# Editing a nanobody against a Leotiomycetes NAD(P)-binding protein

Target, an NAD(P)-binding protein from Leotiomycetes: MASRKLILTISASLHLAGHPISSILSKQWSLAPPELSSRFENIGYQVDPTDPNTVSGLRKVIKERQWDGIIFGWCIRGHVEFTELFEKLVQVAFKELIKNRNGRVEGNEVKVMFCEGPGGLVKAVARNFPGGL

Starting nanobody, numbered sequentially along its chain: QVQLQESGGGSVQAGGSLTLSCAASGYPFSRLVLGWFRQAPGKENEGVAAIGSLESYTTYADSVKGRFTISRDNAKDTVYLRMNSLKPEDTAIYYCASMFGLRLGEEFAAYWGQGTQVTVSS

Modelled complex:
């Protein structure tokens, strides 16, 4: 139990809606069953489409920890004007995940996940980590 | 925190026109995606229209296409809903909201205004 699964959620929620991803994550996980929420730590990366360093910032965050999963939130993926930004974010994440596949055993791969909105965050984790739900 | 205030509601006869305004504060307006929702008596909340941070990206509910126009004025930190050819079924409380994107479900809204009443009489 000392090593909870570590999940990164990537979102432009602050830029688009004025709503920090950290607040969304805190609320959504507070609504989850305790036996599920106790297994995961879900940290947000706040994408800012107006910041030329937002893609390199994601790379830095991914490199800082051993992630078990990455969620690409709806507000980038579902907003067509961010198609090129979304492509770059996915490319950066995939490149770093490929670099870190050396030494990983089968079944311990990093899960790339998507959600349809804030209410889908916990469900995305649950369907990709079925060991407890 | 985003704060939103609607204005411009009122009573109008069927076939008439009305323009709603929503002033935003507490966050840089030019970054926001904004939308309009409505709730008629005894009905669920319905997404009406949304406008992206780039004003050319808009979405409309089928029930209002061709009659309603969403627009924004970044110099005045204001989003508008111009409503033409109004029908009695457009009667509702209209709400402004900040949005996670252009999809019109209420689950994609973050912060809400207090609402403004629109009444369309026969």
């Amino acid at each position: 139990m000392a090593s909870r699964k570590l999940i990164l959620t990537i979102s432009a929620s602050l830029h688009l809606a004025g709503h920090p991803i950290s607040s969304i994550l805190s609320k959504q996980w507070s609504l989850a069953p305790p036996e599920l929420s106790s297994r995961f730590e879900n940290i947000g990366y706040q994408v800012d489409p107006t910041d030329p360093n937002t893609v390199s910032g994601l790379r830095k965050v991914i490199k800082e920890r051993q992630w078990d999963g990455i969620i690409f939130g709806w507000c980038i993926r579902g907003h067509v004007e961010f198609t090129e930004l979304f492509e770059k974010l996915v490319q950066v994440a995939f490149k770093e995940l490929i670099k870190n596949r050396n030494g990983r055993v089968e079944g311990n791969e990093v899960k790339v996940m998507f959600c349809e909105g804030p209410g889908g965050l916990v469900k995305a984790v649950a369907r990709n980590f079925p060991g407890g739900l | 925190q985003v704060q939103l205030q609607e204005s411009g509601g009122g009573s109008v006869q069927a076939g008439g026109s009305l323009t709603l305004s929503c002033a935003a504060s507490g966050y840089p307006f030019s970054r926001l995606v904004l939308g309009w929702f409505r709730q008629a008596p005894g009905k669920e909340n319905e997404g009406v229209a949304a406008i992206g941070s780039l004003e050319s990206y808009t979405t409309y509910a089928d029930s209002v296409k061709g009659r309603f126009t969403i627009s924004r004025d970044n110099a005045k930190d204001t989003v508008y809903l111009r409503m033409n050819s109004l029908k009695p079924e457009d009667t509702a409380i209209y709400y402004c909201a900040s949005m996670f994107g252009l999809r019109l479900g209420e689950e994609f809204a973050a912060y809400w205004g207090q609402g403004t009443q629109v009444t369309v009489s026969s």

All structures and binding effects here are computed, not measured, and may be mistaken.

## Round 1: R31T

Binder Arg31, in CDR1, rests against target His15. Carrying R31T, the nanobody is predicted to be a weaker binder, so the starting design remains the baseline. Thr31 keeps the contact and adds a hydrogen bond to that histidine's backbone, leaving the decline unexplained.

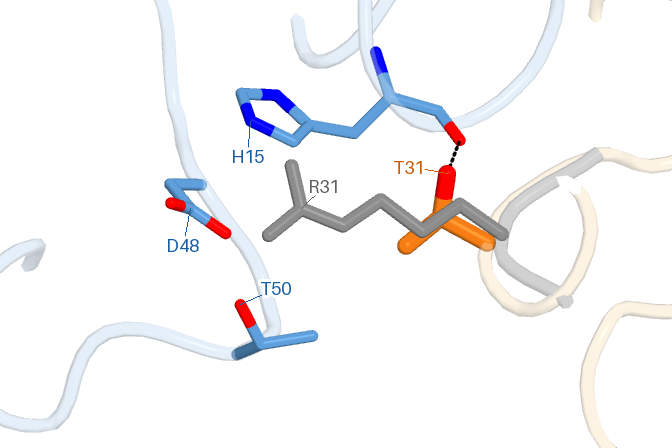
R31T with target His15, Asp48 and Thr50 (old side chain gray, new orange, target blue). Here and below, any dashes link polar atoms that lie close in one sampled model; the discussion ignores those that don't recur across predictions.

## Round 2: V33T and G101R

CDR1's Val33 contacts target Leu16, their backbones hydrogen-bonded, while CDR3's Gly101 grazes target His79. Modelled binding improves, and both edits enter the baseline.

Thr33 keeps the backbone bond and hydrogen-bonds to target His79. Arg101 meets target Gly78 and bonds to the Glu116 backbone, despite the like charge of target Arg77 nearby. Binder Leu102 gains a backbone bond to target Gly78, and binder Arg103 a salt bridge to target Glu116. This polar network may explain the gain, though neither edit is tested alone.

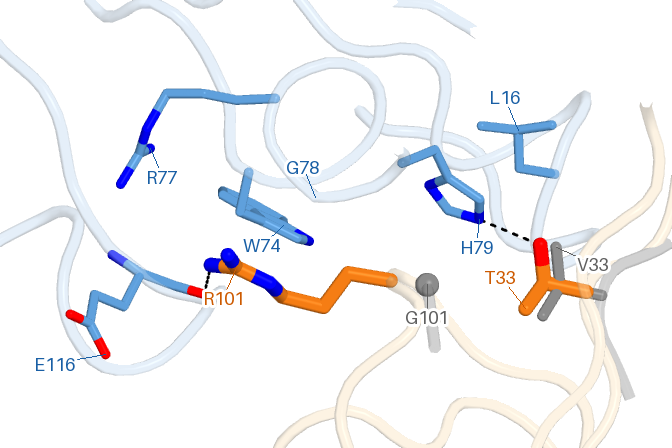
V33T and G101R with target Leu16, Arg77, Gly78, His79 and Glu116.

## Round 3: S98I and F100L

In CDR3, Ser98 hydrogen-bonds to the backbone of target Ala17, and Phe100 nestles among target Ser13, Ala17, His19, Ile24, Trp74, Cys75 and Pro118. Calculations indicate that the edits strongly disfavor complex formation, and the baseline stands. No reliable pose emerges. Isoleucine lacks the hydroxyl, and leucine may underfill this largely hydrophobic pocket.

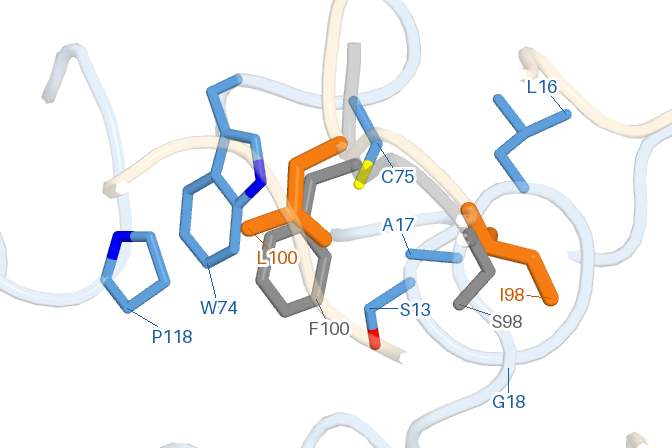
S98I and F100L with target Ser13, Ala17, Trp74, Cys75 and Pro118.

## Round 4: L102K and E107M

CDR3's Leu102 pairs backbones with target Gly78, while Glu107 skims target Pro118. Predicted binding is much weaker, so both edits are dropped. The complex cannot be placed with confidence; an added positive charge near target Arg77 is one possible cause.

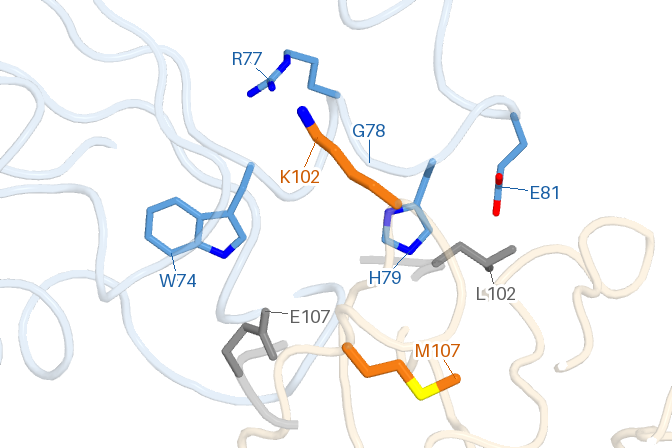
L102K and E107M overlaid on the earlier pose, with target Arg77, Gly78 and His79.

## Round 5: G52Y and R101L

CDR2's Gly52 scarcely reaches target Glu81, and CDR3's Arg101 bonds to the target's Glu116 backbone. In silico, these edits should sharply lower affinity, leaving the baseline unchanged.

Tyr52 meets target His79, Glu81 and Phe82, and Leu101 lies against target Trp74, Gly78 and His79. However, the arginine's hydrogen bond disappears, as does binder Thr33's bond to target His79. Added packing apparently cannot replace these polar links.

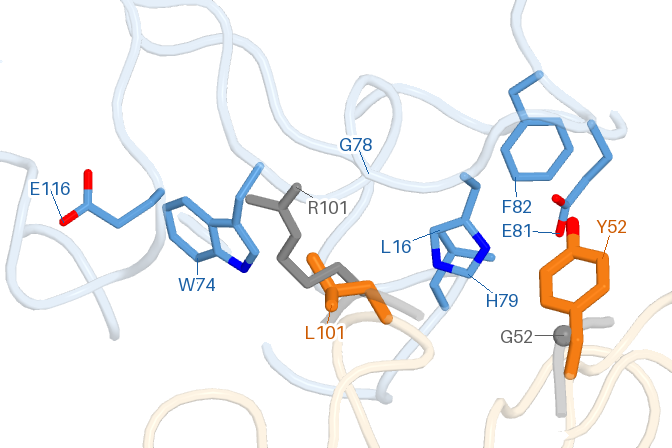
G52Y and R101L with target Trp74, His79, Glu81, Phe82 and Glu116.

## Round 6: Y27L

CDR1's Tyr27 lies against target Leu14, His15 and Gly18, hydrogen-bonding to the first two. With Y27L, the nanobody is expected to bind more weakly, so tyrosine stays. Leu27 still touches target Leu14 and Gly18 but loses His15 and the hydrogen bonds, suggesting that this site rewards a long ring with a polar tip.

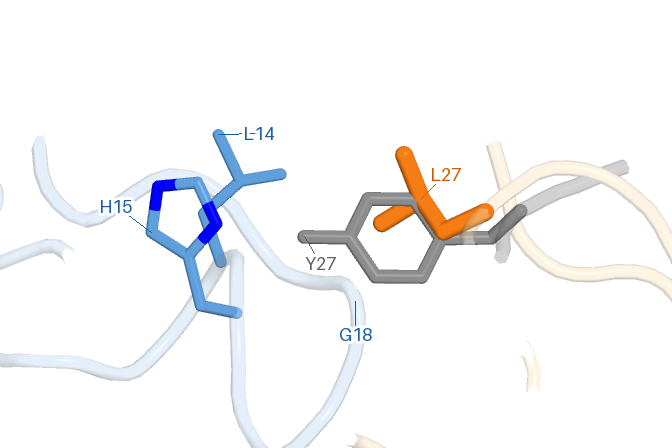
Y27L with target Leu14, His15 and Gly18.

## Round 7: Y111F

CDR3's Tyr111 sits against target Gly18 and His19. Computed binding improves, and Y111F joins the baseline. Phe111 touches the same residues, so the ring seems sufficient, although the contacts do not show why removing the hydroxyl helps.

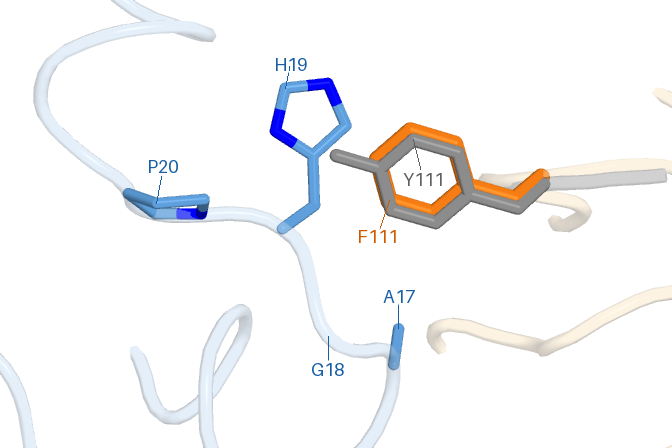
Y111F with target Ala17, Gly18, His19 and Pro20.

## Round 8: Y27S and R31Q

In CDR1, Tyr27 covers target Leu14, His15 and Gly18, and Arg31 hydrogen-bonds to that same histidine. Calculations indicate that this pair heavily disfavors binding, and it is discarded. No dependable pose is found. Losing the ring plausibly contributes, as in round 6, but glutamine's share is unknown.

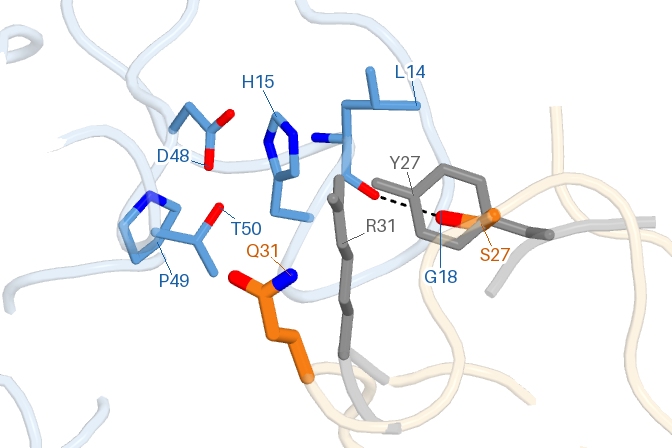
Y27S and R31Q with target Leu14, His15, Gly18 and Thr50.

## Round 9: T33S and R101G

Binder Thr33 bonds to target Leu16 and His79, while binder Arg101 contacts target Trp74, Gly78 and Glu116. Predicted binding is weaker, and the baseline holds. Ser33 preserves threonine's bonds, but Gly101 hardly reaches the target, and binder Arg103 loses its salt bridge. The missing Arg101 side chain is therefore the likelier cause.

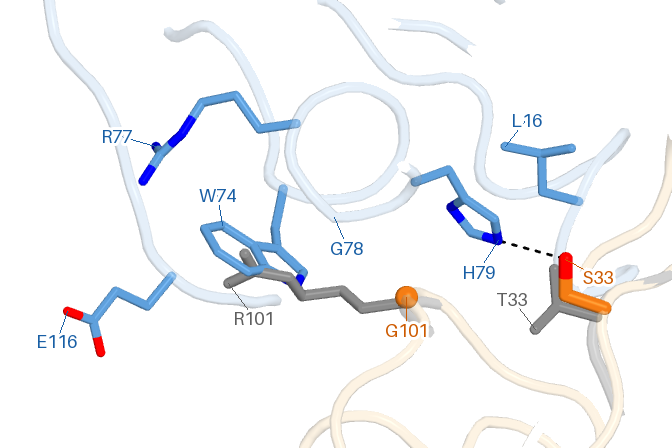
T33S and R101G with target Leu16, Trp74, Gly78, His79 and Glu116.

## Round 10: R31G and F108R

CDR1's Arg31 bonds to target His15, and CDR3's Phe108 brushes target Glu116. In silico, the edits should greatly reduce affinity, so neither is kept. Without a trustworthy pose, the cause is uncertain: glycine may loosen CDR1, or arginine may disturb the fold of CDR3.

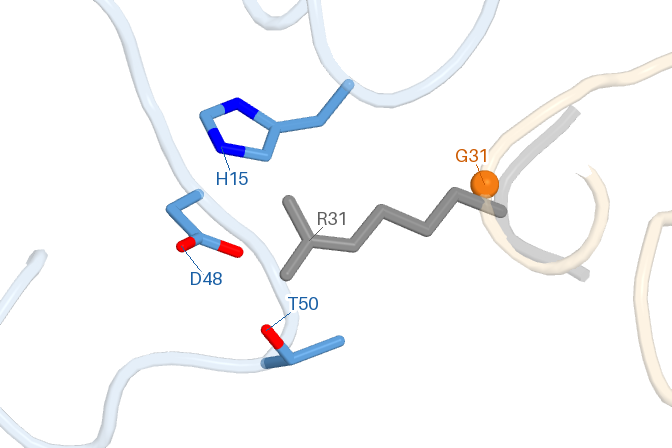
R31G overlaid on the earlier pose, with target His15, Asp48 and Thr50.

## Round 11: R31T and S56G

Binder Arg31 leans on and bonds to target His15, whereas CDR2's Ser56 has no lasting target contact. Carrying both edits, the nanobody is predicted to be a stronger binder and becomes the baseline.

Thr31 bonds to the histidine's backbone, and Gly56 stays off the target. Since R31T alone fares worse in round 1, the difference presumably comes from Gly56 or the edits adopted in between.

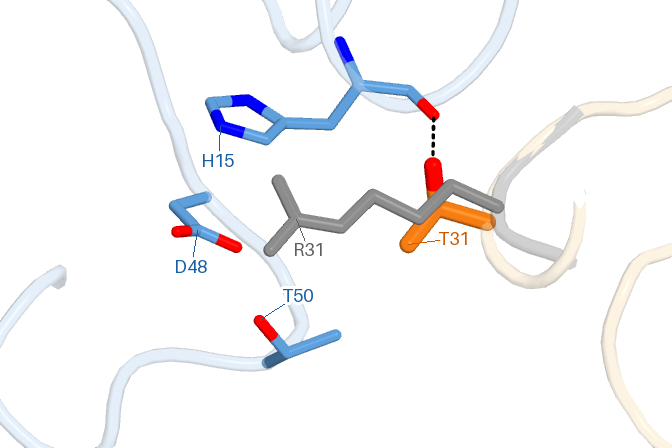
R31T with target His15, Asp48 and Thr50.

## Round 12: F100K and F111G

In CDR3, Phe100 fills the pocket around target Ile24 and Trp74, and Phe111 covers target Gly18 and His19. Modelled binding deteriorates severely, and both rings are retained. No convincing pose remains. Burying lysine's charge is probably costly, and glycine offers no side chain for packing.

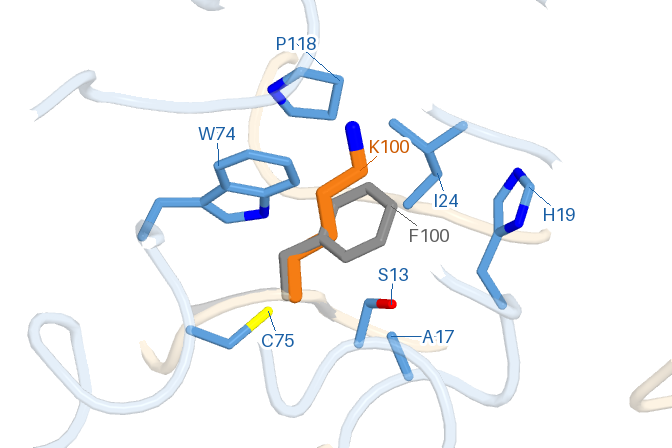
F100K overlaid on the earlier pose, with target Ile24, Trp74, Cys75 and Pro118.

## Round 13: R103T and G105P

In CDR3, Arg103 now only grazes target Glu116, and Gly105 has no consistent target partner. Calculations indicate that the edits favor complex formation, and both enter the baseline. Neither new residue steadily touches the target, so contacts do not explain the gain. Proline might stiffen the loop in a useful shape.

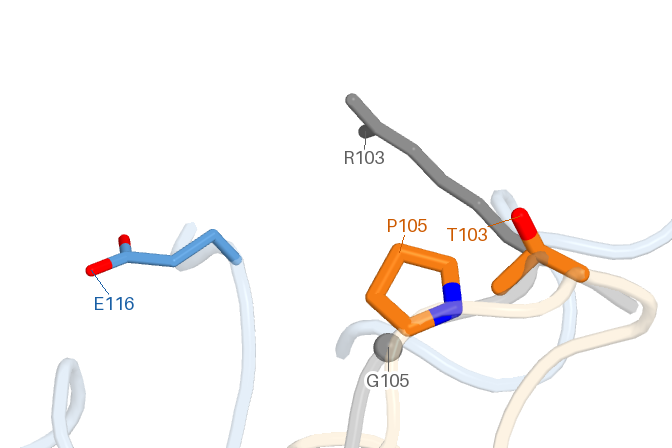
R103T and G105P with target Glu116.

## Round 14: L54I and F100Q

CDR2's Leu54 rests on target Glu81 and Phe82, while binder Phe100 occupies its pocket. Expected binding is far weaker, and the baseline is kept. The pose becomes uncertain. Isoleucine is a conservative swap, so polar glutamine in a hydrophobic site is the stronger suspect.

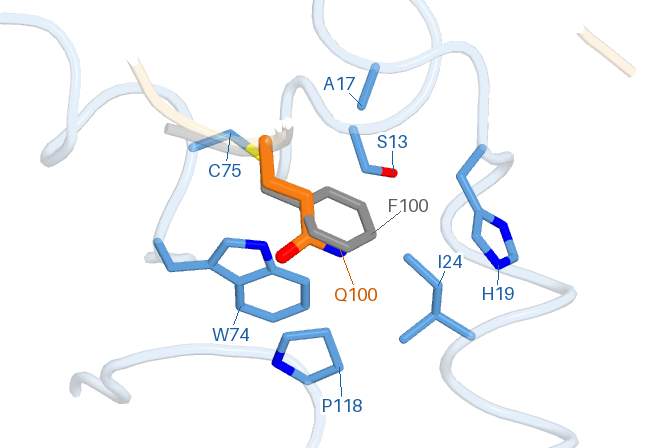
F100Q overlaid on the earlier pose, with target Ile24, Trp74, Cys75 and Pro118.

## Round 15: R101T and L102Y

CDR3's Arg101 and Leu102 bond to the backbones of target Glu116 and Gly78, respectively. In silico, the pair should lower affinity substantially, and it is set aside. Thr101 still touches target Trp74 and Gly78, and Tyr102 hydrogen-bonds to target Glu81. Both earlier bonds are gone, however, and they may be what positions the loop.

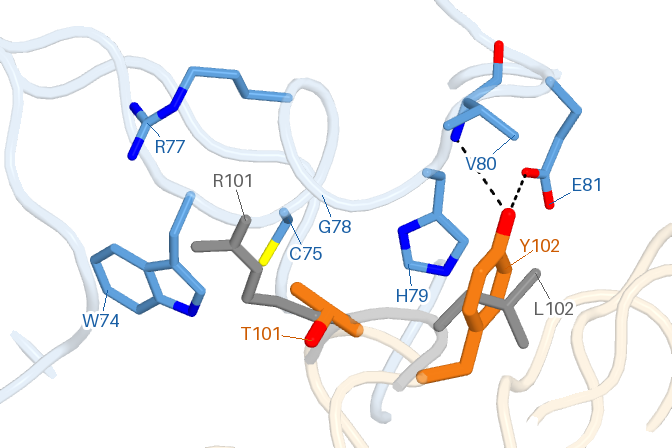
R101T and L102Y with target Trp74, Gly78, His79 and Glu81.

## Round 16: T31E and F108L

CDR1's Thr31 bonds to the target's His15 backbone, and CDR3's Phe108 skirts target Glu116. Carrying these edits, the nanobody is predicted to bind less well, so the baseline stays. Glu31 bonds to target His15 and touches Thr50, but may be repelled by nearby target Asp48. Leu108 makes only glancing contact.

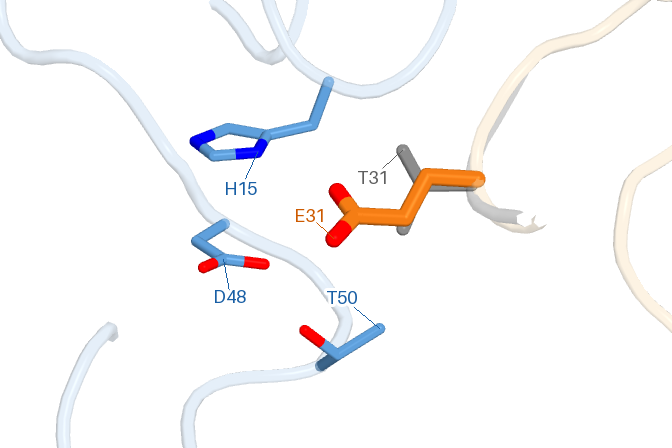
T31E with target His15, Asp48 and Thr50.

## The final design

The best design comes from round 13: QVQLQESGGGSVQAGGSLTLSCAASGYPFSTLTLGWFRQAPGKENEGVAAIGSLEGYTTYADSVKGRFTISRDNAKDTVYLRMNSLKPEDTAIYYCASMFRLTLPEEFAAFWGQGTQVTVSS

It carries R31T, V33T, S56G, G101R, R103T, G105P and Y111F. Its interface is confidently modelled, and its predicted binding is far better than the starting design's.

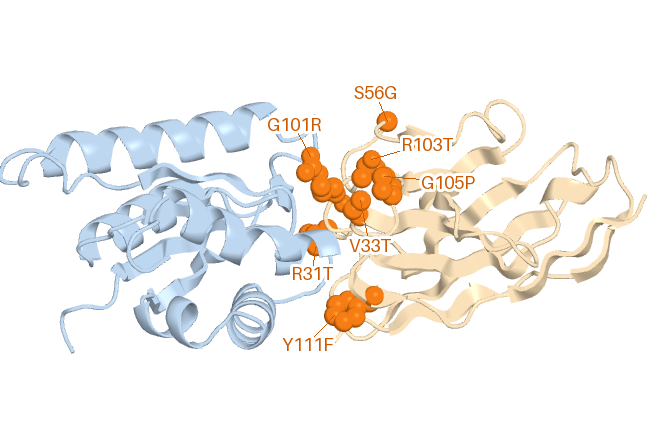
The final complex, with the target pale blue, the binder pale orange and changed side chains as orange spheres.

## What this target wants

The predictions favor aromatic side chains at three binder positions: Phe100 in the pocket around target Ile24, Trp74 and Pro118, Tyr27 over target Leu14 and His15, and Phe111 against target Gly18 and His19. Every variant replacing Phe100 fares far worse, though each carries a second edit.

They also favor small hydroxyl-bearing residues at binder positions 31, 33 and 98, bonding along the target backbone from His15 to Ala17. Binder Arg101 and Leu102 secure the backbones of target Glu116 and Gly78, while binder Leu54 and Tyr57 cover target Val80 to Phe82.

The predictions argue against shrinking the aromatic residues, placing polar groups in the pocket, adding negative charge near target Asp48, or trading the hydrogen bonds of binder residues 101 and 102 for extra packing.